# Single-residue mutations in a minibinder against the transcriptional regulator CytR

The target was CytR, a bacterial DNA-binding transcriptional regulator.

Target sequence: MHRKLELPTVHIDNLTAAFDAVNYLYEQGHNRIGCIAGPEEMPLCHYRLQGYVQALRRCGIMVDPQYIARGDFTFEAGSKAMQQLLDLPQPPTAVFCHSDVMALGALSQAKRQGLKVPEDLSIIGFDNIDLTQFCDPPLTTIAQPRYEIGREAMLLLLDQMQGQHVGSGSRLMDCELIIRGSTRALP

Starting minibinder sequence: MSSFDEFLLDIMRAFGVEDPEERLEEVKEALESEDIDALLALFPKASSEQVKEIIEIYEAYKENQ

A model of the two together, with the target as the first chain:
């Protein structure tokens, strides 16, 4: 084993970001909120799922395991996961996806099943990849503060290079929910 | 037609591709070859960064087929 350098790390607050997105769906009137989660073994997916669970519990909604489908961050996985959710006896009216790529697959699957987004189904992604502005409808998603993450990491590195004492733990950065066309308030 | 083909058609329409169904196979061939110049010609309203994003999504999709 060789480790050259241990640096403090800068990450997004995955739990809070997911919590806020799901709470936003609840505030828009959704009570049947699904989740397309990434692989359980990935820490970011664990925290995003915790945020989903905690938001539902805070809102008084019982967490139903049937409303949680899993994928591997691919388009096809998102498509298959959405099919699973829409085939439920009472399908969700909104779905939170752990990634934009899975959300894009989910969007395409909903359209194949004759649904209109956002009219029949709301979808939220995660990442704010550039293509989310150009899908139909444009995708509501969670933006990572990439510039600020890079800036904070550089400042921490500069402090260490100048002999400053910096902690070796993580720094958590806030995300922003970018509202586009894939979500709507229920009448 | 696959869900991925429908996604490509939607993206092609968003970027102003005329007759997208007729050009779908040409777009897929350019994605297969990672031919950025061909994709920029096919998507005249897209930046090279946006084209690279489409390539990345296609490569991940293809790897799971």
């Amino acid at each position: 084993m060789h480790r050259k350098l241990e640096l403090p790390t800068v990450h997004i607050d995955n739990l809070t970001a997911a919590f806020d997105a799901v709470n936003y769906l609840y505030e828009q009137g959704h009570n049947r909120i699904g989740c397309i989660a990434g692989p359980e073994e990935m820490p970011l997916c664990h925290y995003r799922l915790q945020g989903y669970v905690q938001a539902l519990r805070r809102c008084g909604i019982m967490v139903d395991p049937q409303y949680i489908a899993r994928g591997d961050f691919t388009f096809e996985a998102g498509s298959k996961a959405m099919q699973q959710l829409l085939d439920l006896p009472q399908p969700p009216t909104a779905v939170f996806c752990h990634s934009d790529v899975m959300a894009l697959g989910a969007l395409s699957q909903a359209k194949r099943q004759g649904l209109k987004v956002p009219e029949d189904l709301s979808i939220i992604g995660f990442d704010n990849i550039d293509l989310t502005q150009f899908c139909d409808p444009p995708l509501t998603t969670i933006a990572q503060p990439r510039y600020e993450i890079g800036r904070e990491a550089m400042l921490l590195l500069l402090d260490q290079m100048q002999g400053q004492h910096v902690g070796s733990g993580s720094r958590l950065m806030d995300c922003e929910l970018i509202i586009r066309g894939s979500t709507r308030a229920l009448p | 037609m696959s869900s991925f083909d429908e996604f490509l058609l939607d993206i092609m329409r968003a970027f102003g591709v005329e007759d997208p169904e007729e050009r779908l196979e040409e777009v897929k061939e350019a994605l297969e070859s990672e031919d950025i110049d061909a994709l920029l010609a096919l998507f005249p309203k897209a930046s090279s960064e946006q084209v690279k994003e489409i390539i990345e999504i296609y490569e991940a999709y293809k790897e799971n087929q």

The structures and their effects on binding were computed, not measured, and no mutant has been tested experimentally.

## E53→K

The first mutant, E53→K, was disfavored by the calculation, and the starting design remained the current lead. Binder residue E53 sat on helix 4, where its side chain hydrogen-bonded to the backbone of target residues D130 and L131 and packed against I129, D130 and L131. It also lay close to the like charge of D130, so a positive lysine might have seemed attractive. The model, however, gave no confident placement for the mutant. The likely cost was the glutamate's hydrogen bonds, which a lysine side chain cannot replace like for like.

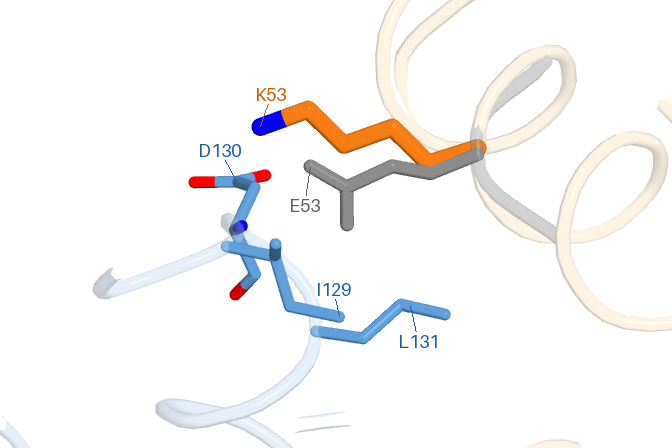
Close-up of E53→K with the old side chain in gray, the new one in orange and target residues I129, D130 and L131 in blue, the mutant being laid onto the earlier design's pose. Dashes in these pictures mark polar contacts in a single prediction; a bond that most other predictions lack is treated as absent in the text.

## I57→A

I57→A brought a predicted loss, so the starting design was kept. I57, one turn further along helix 4 of the binder, packed on the target's V101. Alanine is also nonpolar but much smaller, and the mutant could not be placed with confidence. The loss probably reflected the reduced hydrophobic surface available to V101.

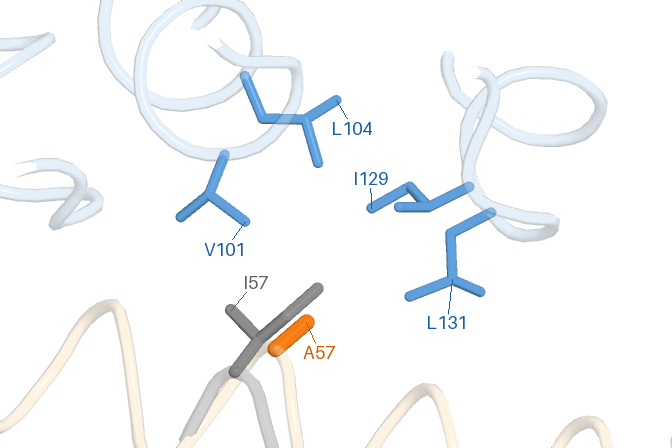
Close-up of I57→A laid onto the earlier design's pose, with target residues V101, L104, I129 and L131.

## E53→N

A second mutation at position 53, E53→N, was also disfavored, and the lead did not change. Asparagine removed the negative charge near the target's D130 while keeping a polar side chain. Even so, the model offered no reliable pose in which the original contacts with I129, D130 and L131 could be traced. Asparagine is shorter than glutamate, which may have left it poorly suited to the same backbone hydrogen bonds.

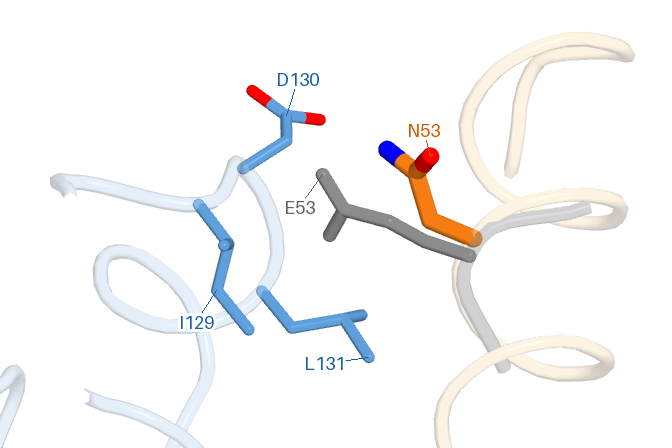
Close-up of E53→N laid onto the earlier design's pose, with target residues I129, D130 and L131.

## S3→V

S3→V gave a large predicted gain and became the current lead. S3, near the start of helix 1, had packed on the target's F75 and S108 and hydrogen-bonded to S79. Valine gave up that hydrogen bond, kept the packing on F75 and S108, and added contact with R112. Elsewhere, the backbone of M1 formed a hydrogen bond to R112, E6 formed a salt bridge with the same arginine, and D10 was no longer close to the like-charged D136 of the target. A nonpolar side chain plausibly suited F75 better than serine did, but the new contacts to R112 arrived with it, and their shares in the gain cannot be separated.

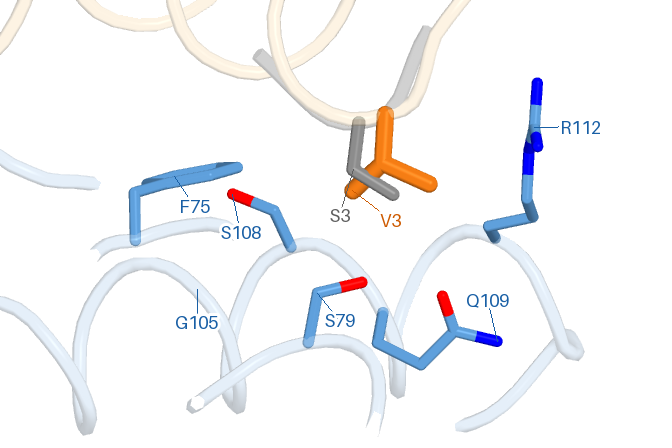
Close-up of S3→V with target residues F75, S79, G105, S108, Q109 and R112.

## Q65→H

Q65→H was disfavored against the new lead and was not kept. Q65, at the binder's C-terminal end, had hydrogen-bonded to the target's E76; histidine packed on E76 instead. At the same time, Q50 lost its hydrogen bond to D130, and E53 came close to the like charge of that aspartate. The weaker result may have come from the lost hydrogen bonds, though the local exchange and the changes around D130 occurred together.

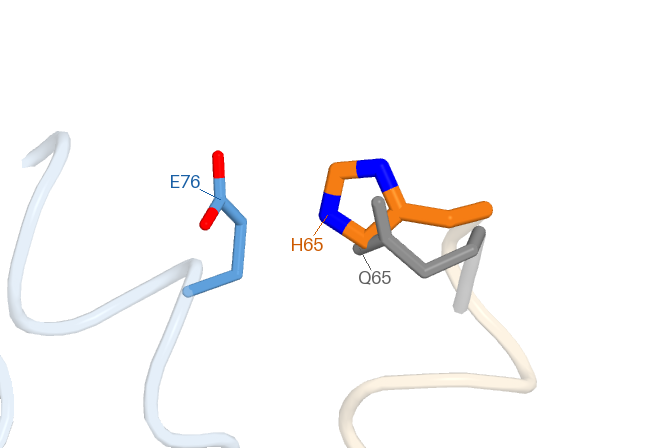
Close-up of Q65→H with target residue E76.

## V3→T

Returning to position 3, V3→T produced a predicted loss, and valine stayed. Threonine is similar in size to valine but carries a hydroxyl group. It restored a hydrogen bond to the target's S79 and packed on Q109 and R112, but the packing on F75 and S108 disappeared. The hydrogen bond apparently did not repay the loss of nonpolar contact, in keeping with the earlier preference for valine over serine.

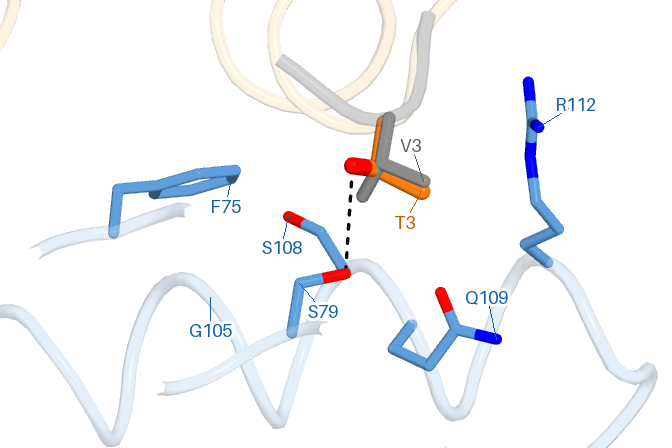
Close-up of V3→T with target residues F75, S79, G105, S108, Q109 and R112.

## E6→D

E6→D was favored by the calculation and replaced the current lead, a plain gain. Position 6 lay on helix 1, facing the target's R112. Aspartate kept the negative charge and the salt bridge on a side chain one carbon shorter. Because the same contact was present before and after, the contacts do not explain why the shorter acid was preferred.

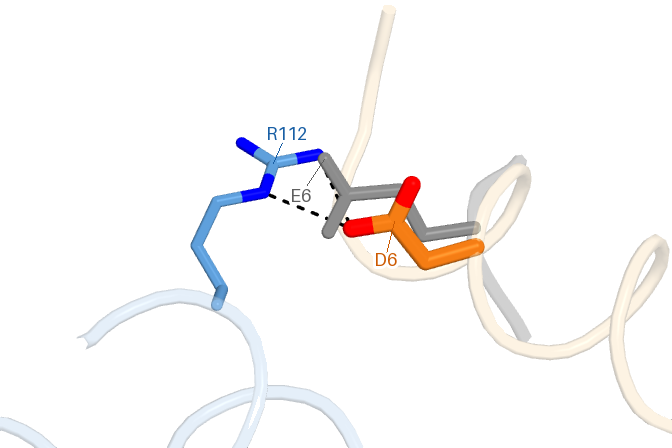
Close-up of E6→D with target residue R112.

## A14→N

A14→N was disfavored, leaving the E6→D mutant in the lead. A14, on helix 1, had packed its small nonpolar side chain on the target's F134. Asparagine replaced that packing with a hydrogen bond to the backbone of F134, while the contact between the binder's Y61 and the target's E76 was lost. A polar group was probably a poor exchange for nonpolar contact beside an aromatic ring.

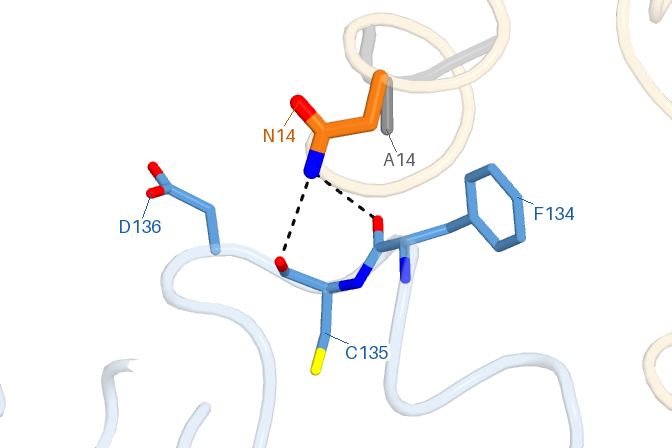
Close-up of A14→N with target residues F134, C135 and D136.

## S2→A

S2→A left the prediction essentially unchanged, and the lead kept its serine. S2, in the loop before helix 1, reached the target's R112 through a hydrogen bond made by its backbone. Alanine made the same bond. Since the side chain was not the part making this contact, the neutral result is unsurprising.

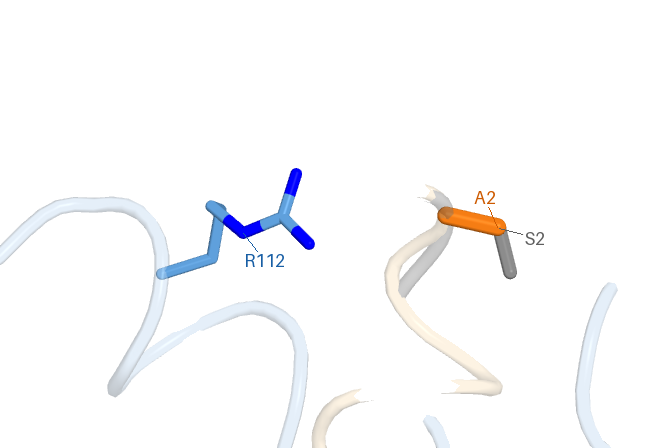
Close-up of S2→A with target residue R112.

## V3→R

V3→R caused a large predicted loss and was discarded. In the lead, V3 packed on F75, S108, Q109 and R112 of the target. Arginine put a long, positively charged side chain in its place, and the model no longer supported a confident pose. Charge repulsion from the target's R112 is a reasonable explanation, as is the loss of a compact nonpolar group beside F75.

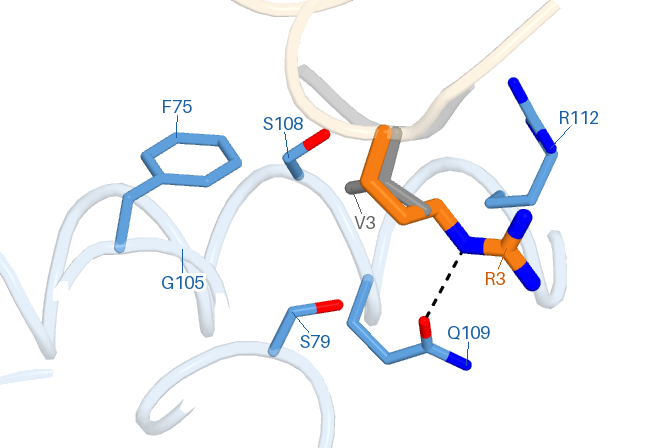
Close-up of V3→R with target residues F75, S79, G105, S108, Q109 and R112.

## D6→Y

D6→Y was also strongly disfavored, and aspartate was retained. D6 had paired its negative charge with the target's R112. Tyrosine, bulky and uncharged, could not form that salt bridge; it held no stable contact with the target, and the binder adopted a different pose. Loss of the charge pair probably contributed, although the altered pose prevents a purely local explanation.

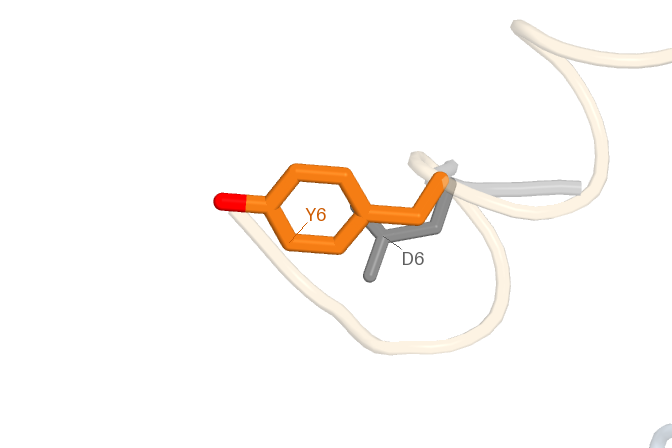
Close-up of D6→Y with the old binder laid onto the new pose; no target residue is close enough to be drawn.

## E53→I

E53→I brought another large predicted loss, and E53 stayed in the lead. Isoleucine could offer nonpolar packing near the target's I129 and L131, but it could not form the side-chain hydrogen bonds that glutamate made to the backbone of D130 and L131. No trustworthy pose emerged. Lysine and asparagine had also been disfavored here, so this site appeared to need more than bulk, polarity or relief from the negative charge of D130.

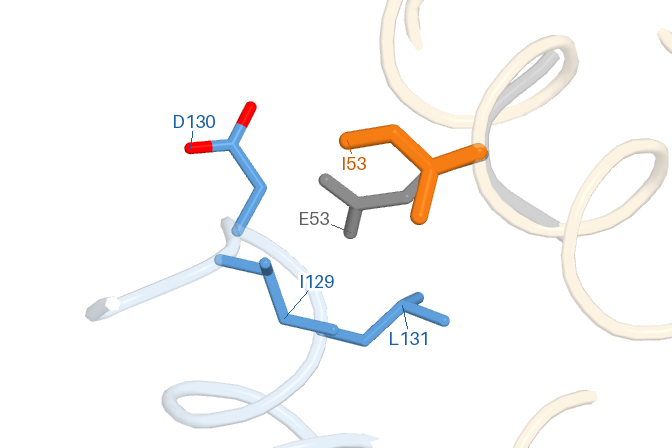
Close-up of E53→I with target residues I129, D130 and L131.

## F7→L

F7→L was strongly disfavored, so the phenylalanine remained. F7, on helix 1, packed on the target's F75 and L104. Leucine preserved the nonpolar character but not the aromatic ring, and the complex could no longer be modeled with confidence. The result suggests that the larger, flat aromatic surface mattered against F75 and L104.

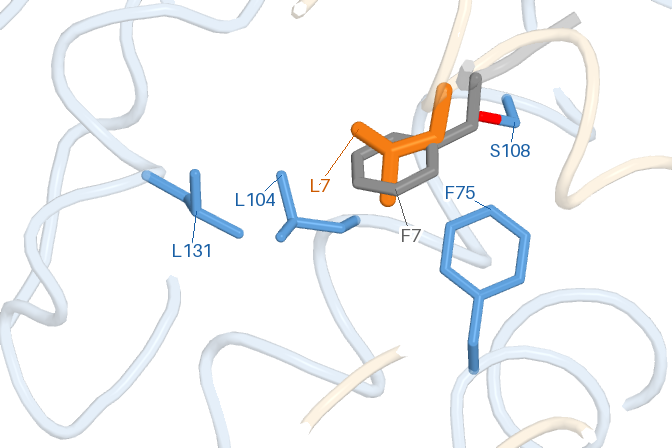
Close-up of F7→L with target residues F75, L104, S108 and L131.

## Q50→S

Q50→S was favored, a plain predicted gain that made it the current lead. Q50, on helix 4, had hydrogen-bonded to the target's D130 and packed on D130 and F134. The smaller serine kept the hydrogen bond but not the packing. Nearby, S47 gained a hydrogen bond to D130 and E49 packed on it, whereas Y61 lost its contact with the target's E76. The improvement may have come from the added polar contact around D130, made possible by a smaller side chain at position 50.

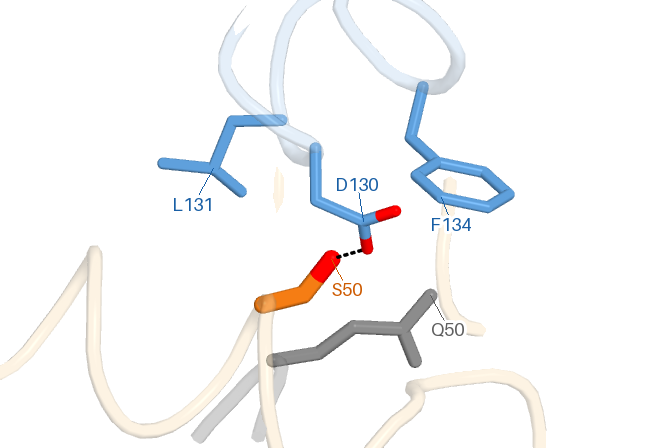
Close-up of Q50→S with target residues D130, L131 and F134.

## D6→N

D6→N was disfavored, and the lead kept its aspartate. Asparagine is close to aspartate in size but lacks its negative charge. Only a marginal contact with the target's R112 survived, the backbone hydrogen bond from S2 to R112 was lost, and E49 came near the like charge of D130. The near match in size points to the missing charge as the likely main cause, even though other contacts shifted too.

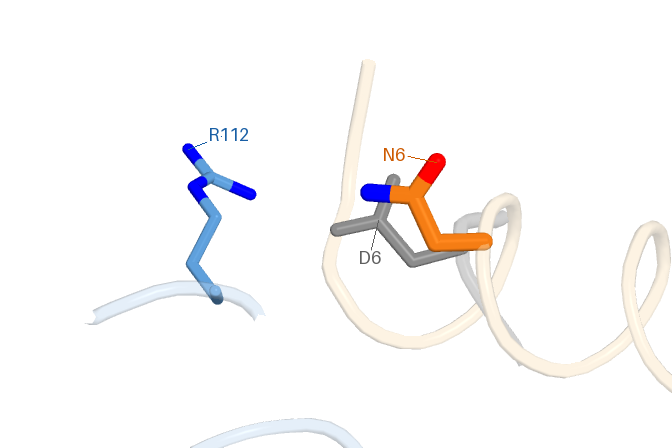
Close-up of D6→N with target residue R112.

## S33→A

S33→A made no appreciable difference, and the lead was unchanged. S33 lay on helix 2 and held no lasting contact with the target, nor did the alanine that replaced it. With no interface contact to gain or lose, a neutral prediction was the natural result.

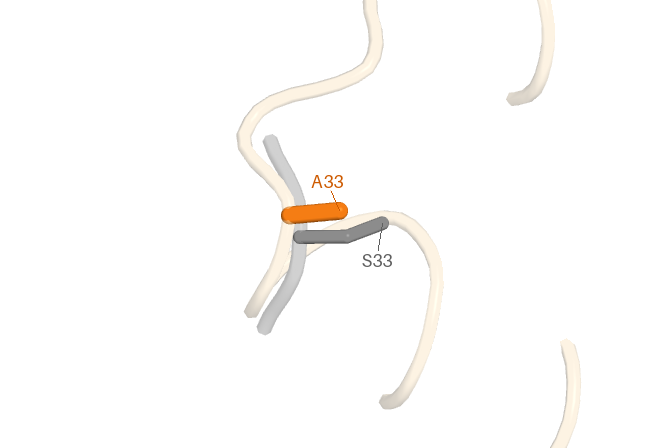
Close-up of S33→A; no target residue is close enough to be drawn.

## A60→T

A60→T likewise scarcely altered the prediction and was not carried forward. A60, on helix 4, sat at the edge of the interface, with only a glancing contact to the target's T74. Threonine added size and a hydroxyl group, but its contact was just as slight.

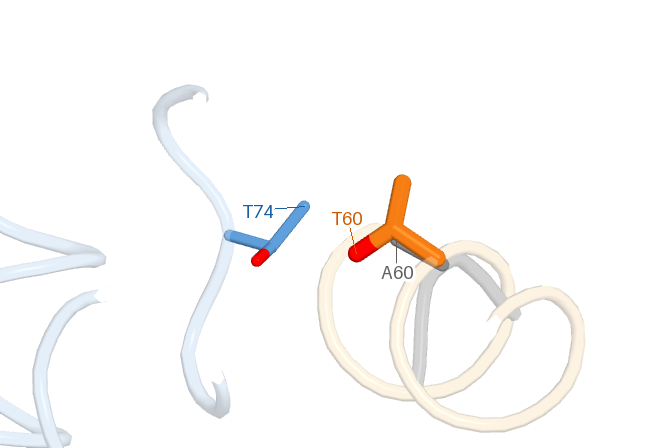
Close-up of A60→T with target residue T74.

## S48→E

S48→E was predicted to be about equal to the current lead, which therefore stayed in place. S48 was on helix 4 but made no persistent contact with the target, and neither did glutamate. The added negative charge found no partner on the target, consistent with the flat result.

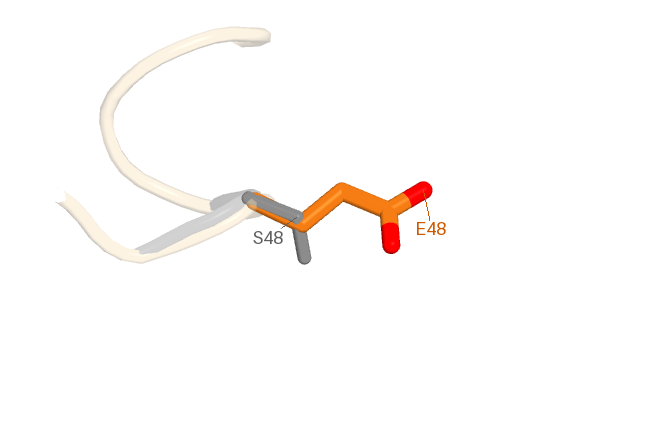
Close-up of S48→E; no target residue is close enough to be drawn.

## The final design

The best design overall was the Q50→S mutant, which also carried S3→V and E6→D. The calculation favored it over the starting design by a large margin, with a confidently predicted interface.

Final minibinder sequence: MSVFDDFLLDIMRAFGVEDPEERLEEVKEALESEDIDALLALFPKASSESVKEIIEIYEAYKENQ

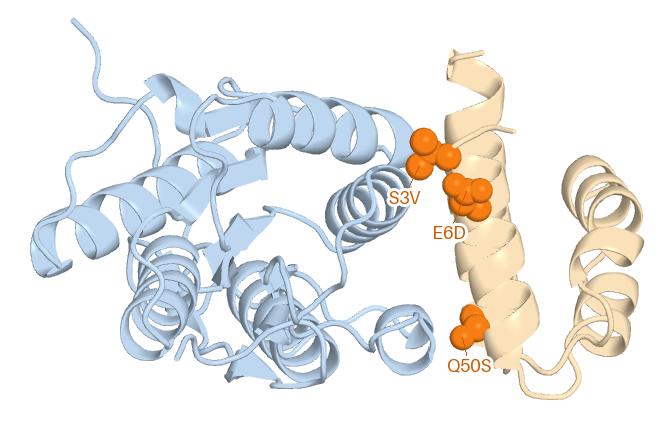
The whole final complex, with the target in pale blue, the binder in pale orange and the side chains that differ from the start as orange spheres.

## What this target wants from a binder

The predictions favor a nonpolar face on helix 1 against the target's F75 and L104. Position 3 suited valine better than serine, threonine or arginine, and position 7 favored phenylalanine over leucine. Position 14 favored small, nonpolar alanine over asparagine near F134.

Beside this face, R112 calls for a negative charge. At position 6, aspartate was preferred to glutamate, asparagine and tyrosine, although the contacts do not show why it surpassed glutamate. The backbone near the binder's N-terminus can also reach R112, and the side chain at position 2 appeared to matter little.

On helix 4, glutamate at position 53 was favored over lysine, asparagine and isoleucine, probably for its hydrogen bonds to the backbone of D130 and L131. Serine was preferred to glutamine at position 50, with the caveat that neighboring contacts to D130 changed as well. Isoleucine at position 57 was favored over alanine against V101, and glutamine at position 65 over histidine near E76.

The mutations to avoid are therefore those that shrink the nonpolar contacts at positions 7 and 57, place polar or positive groups at position 3, or remove the acids at positions 6 and 53. Hydrogen bonds gained at the expense of nonpolar packing did not pay at positions 3 and 14. The changes tried at positions 33, 48 and 60, which had little or no contact with the target, offered no predicted benefit.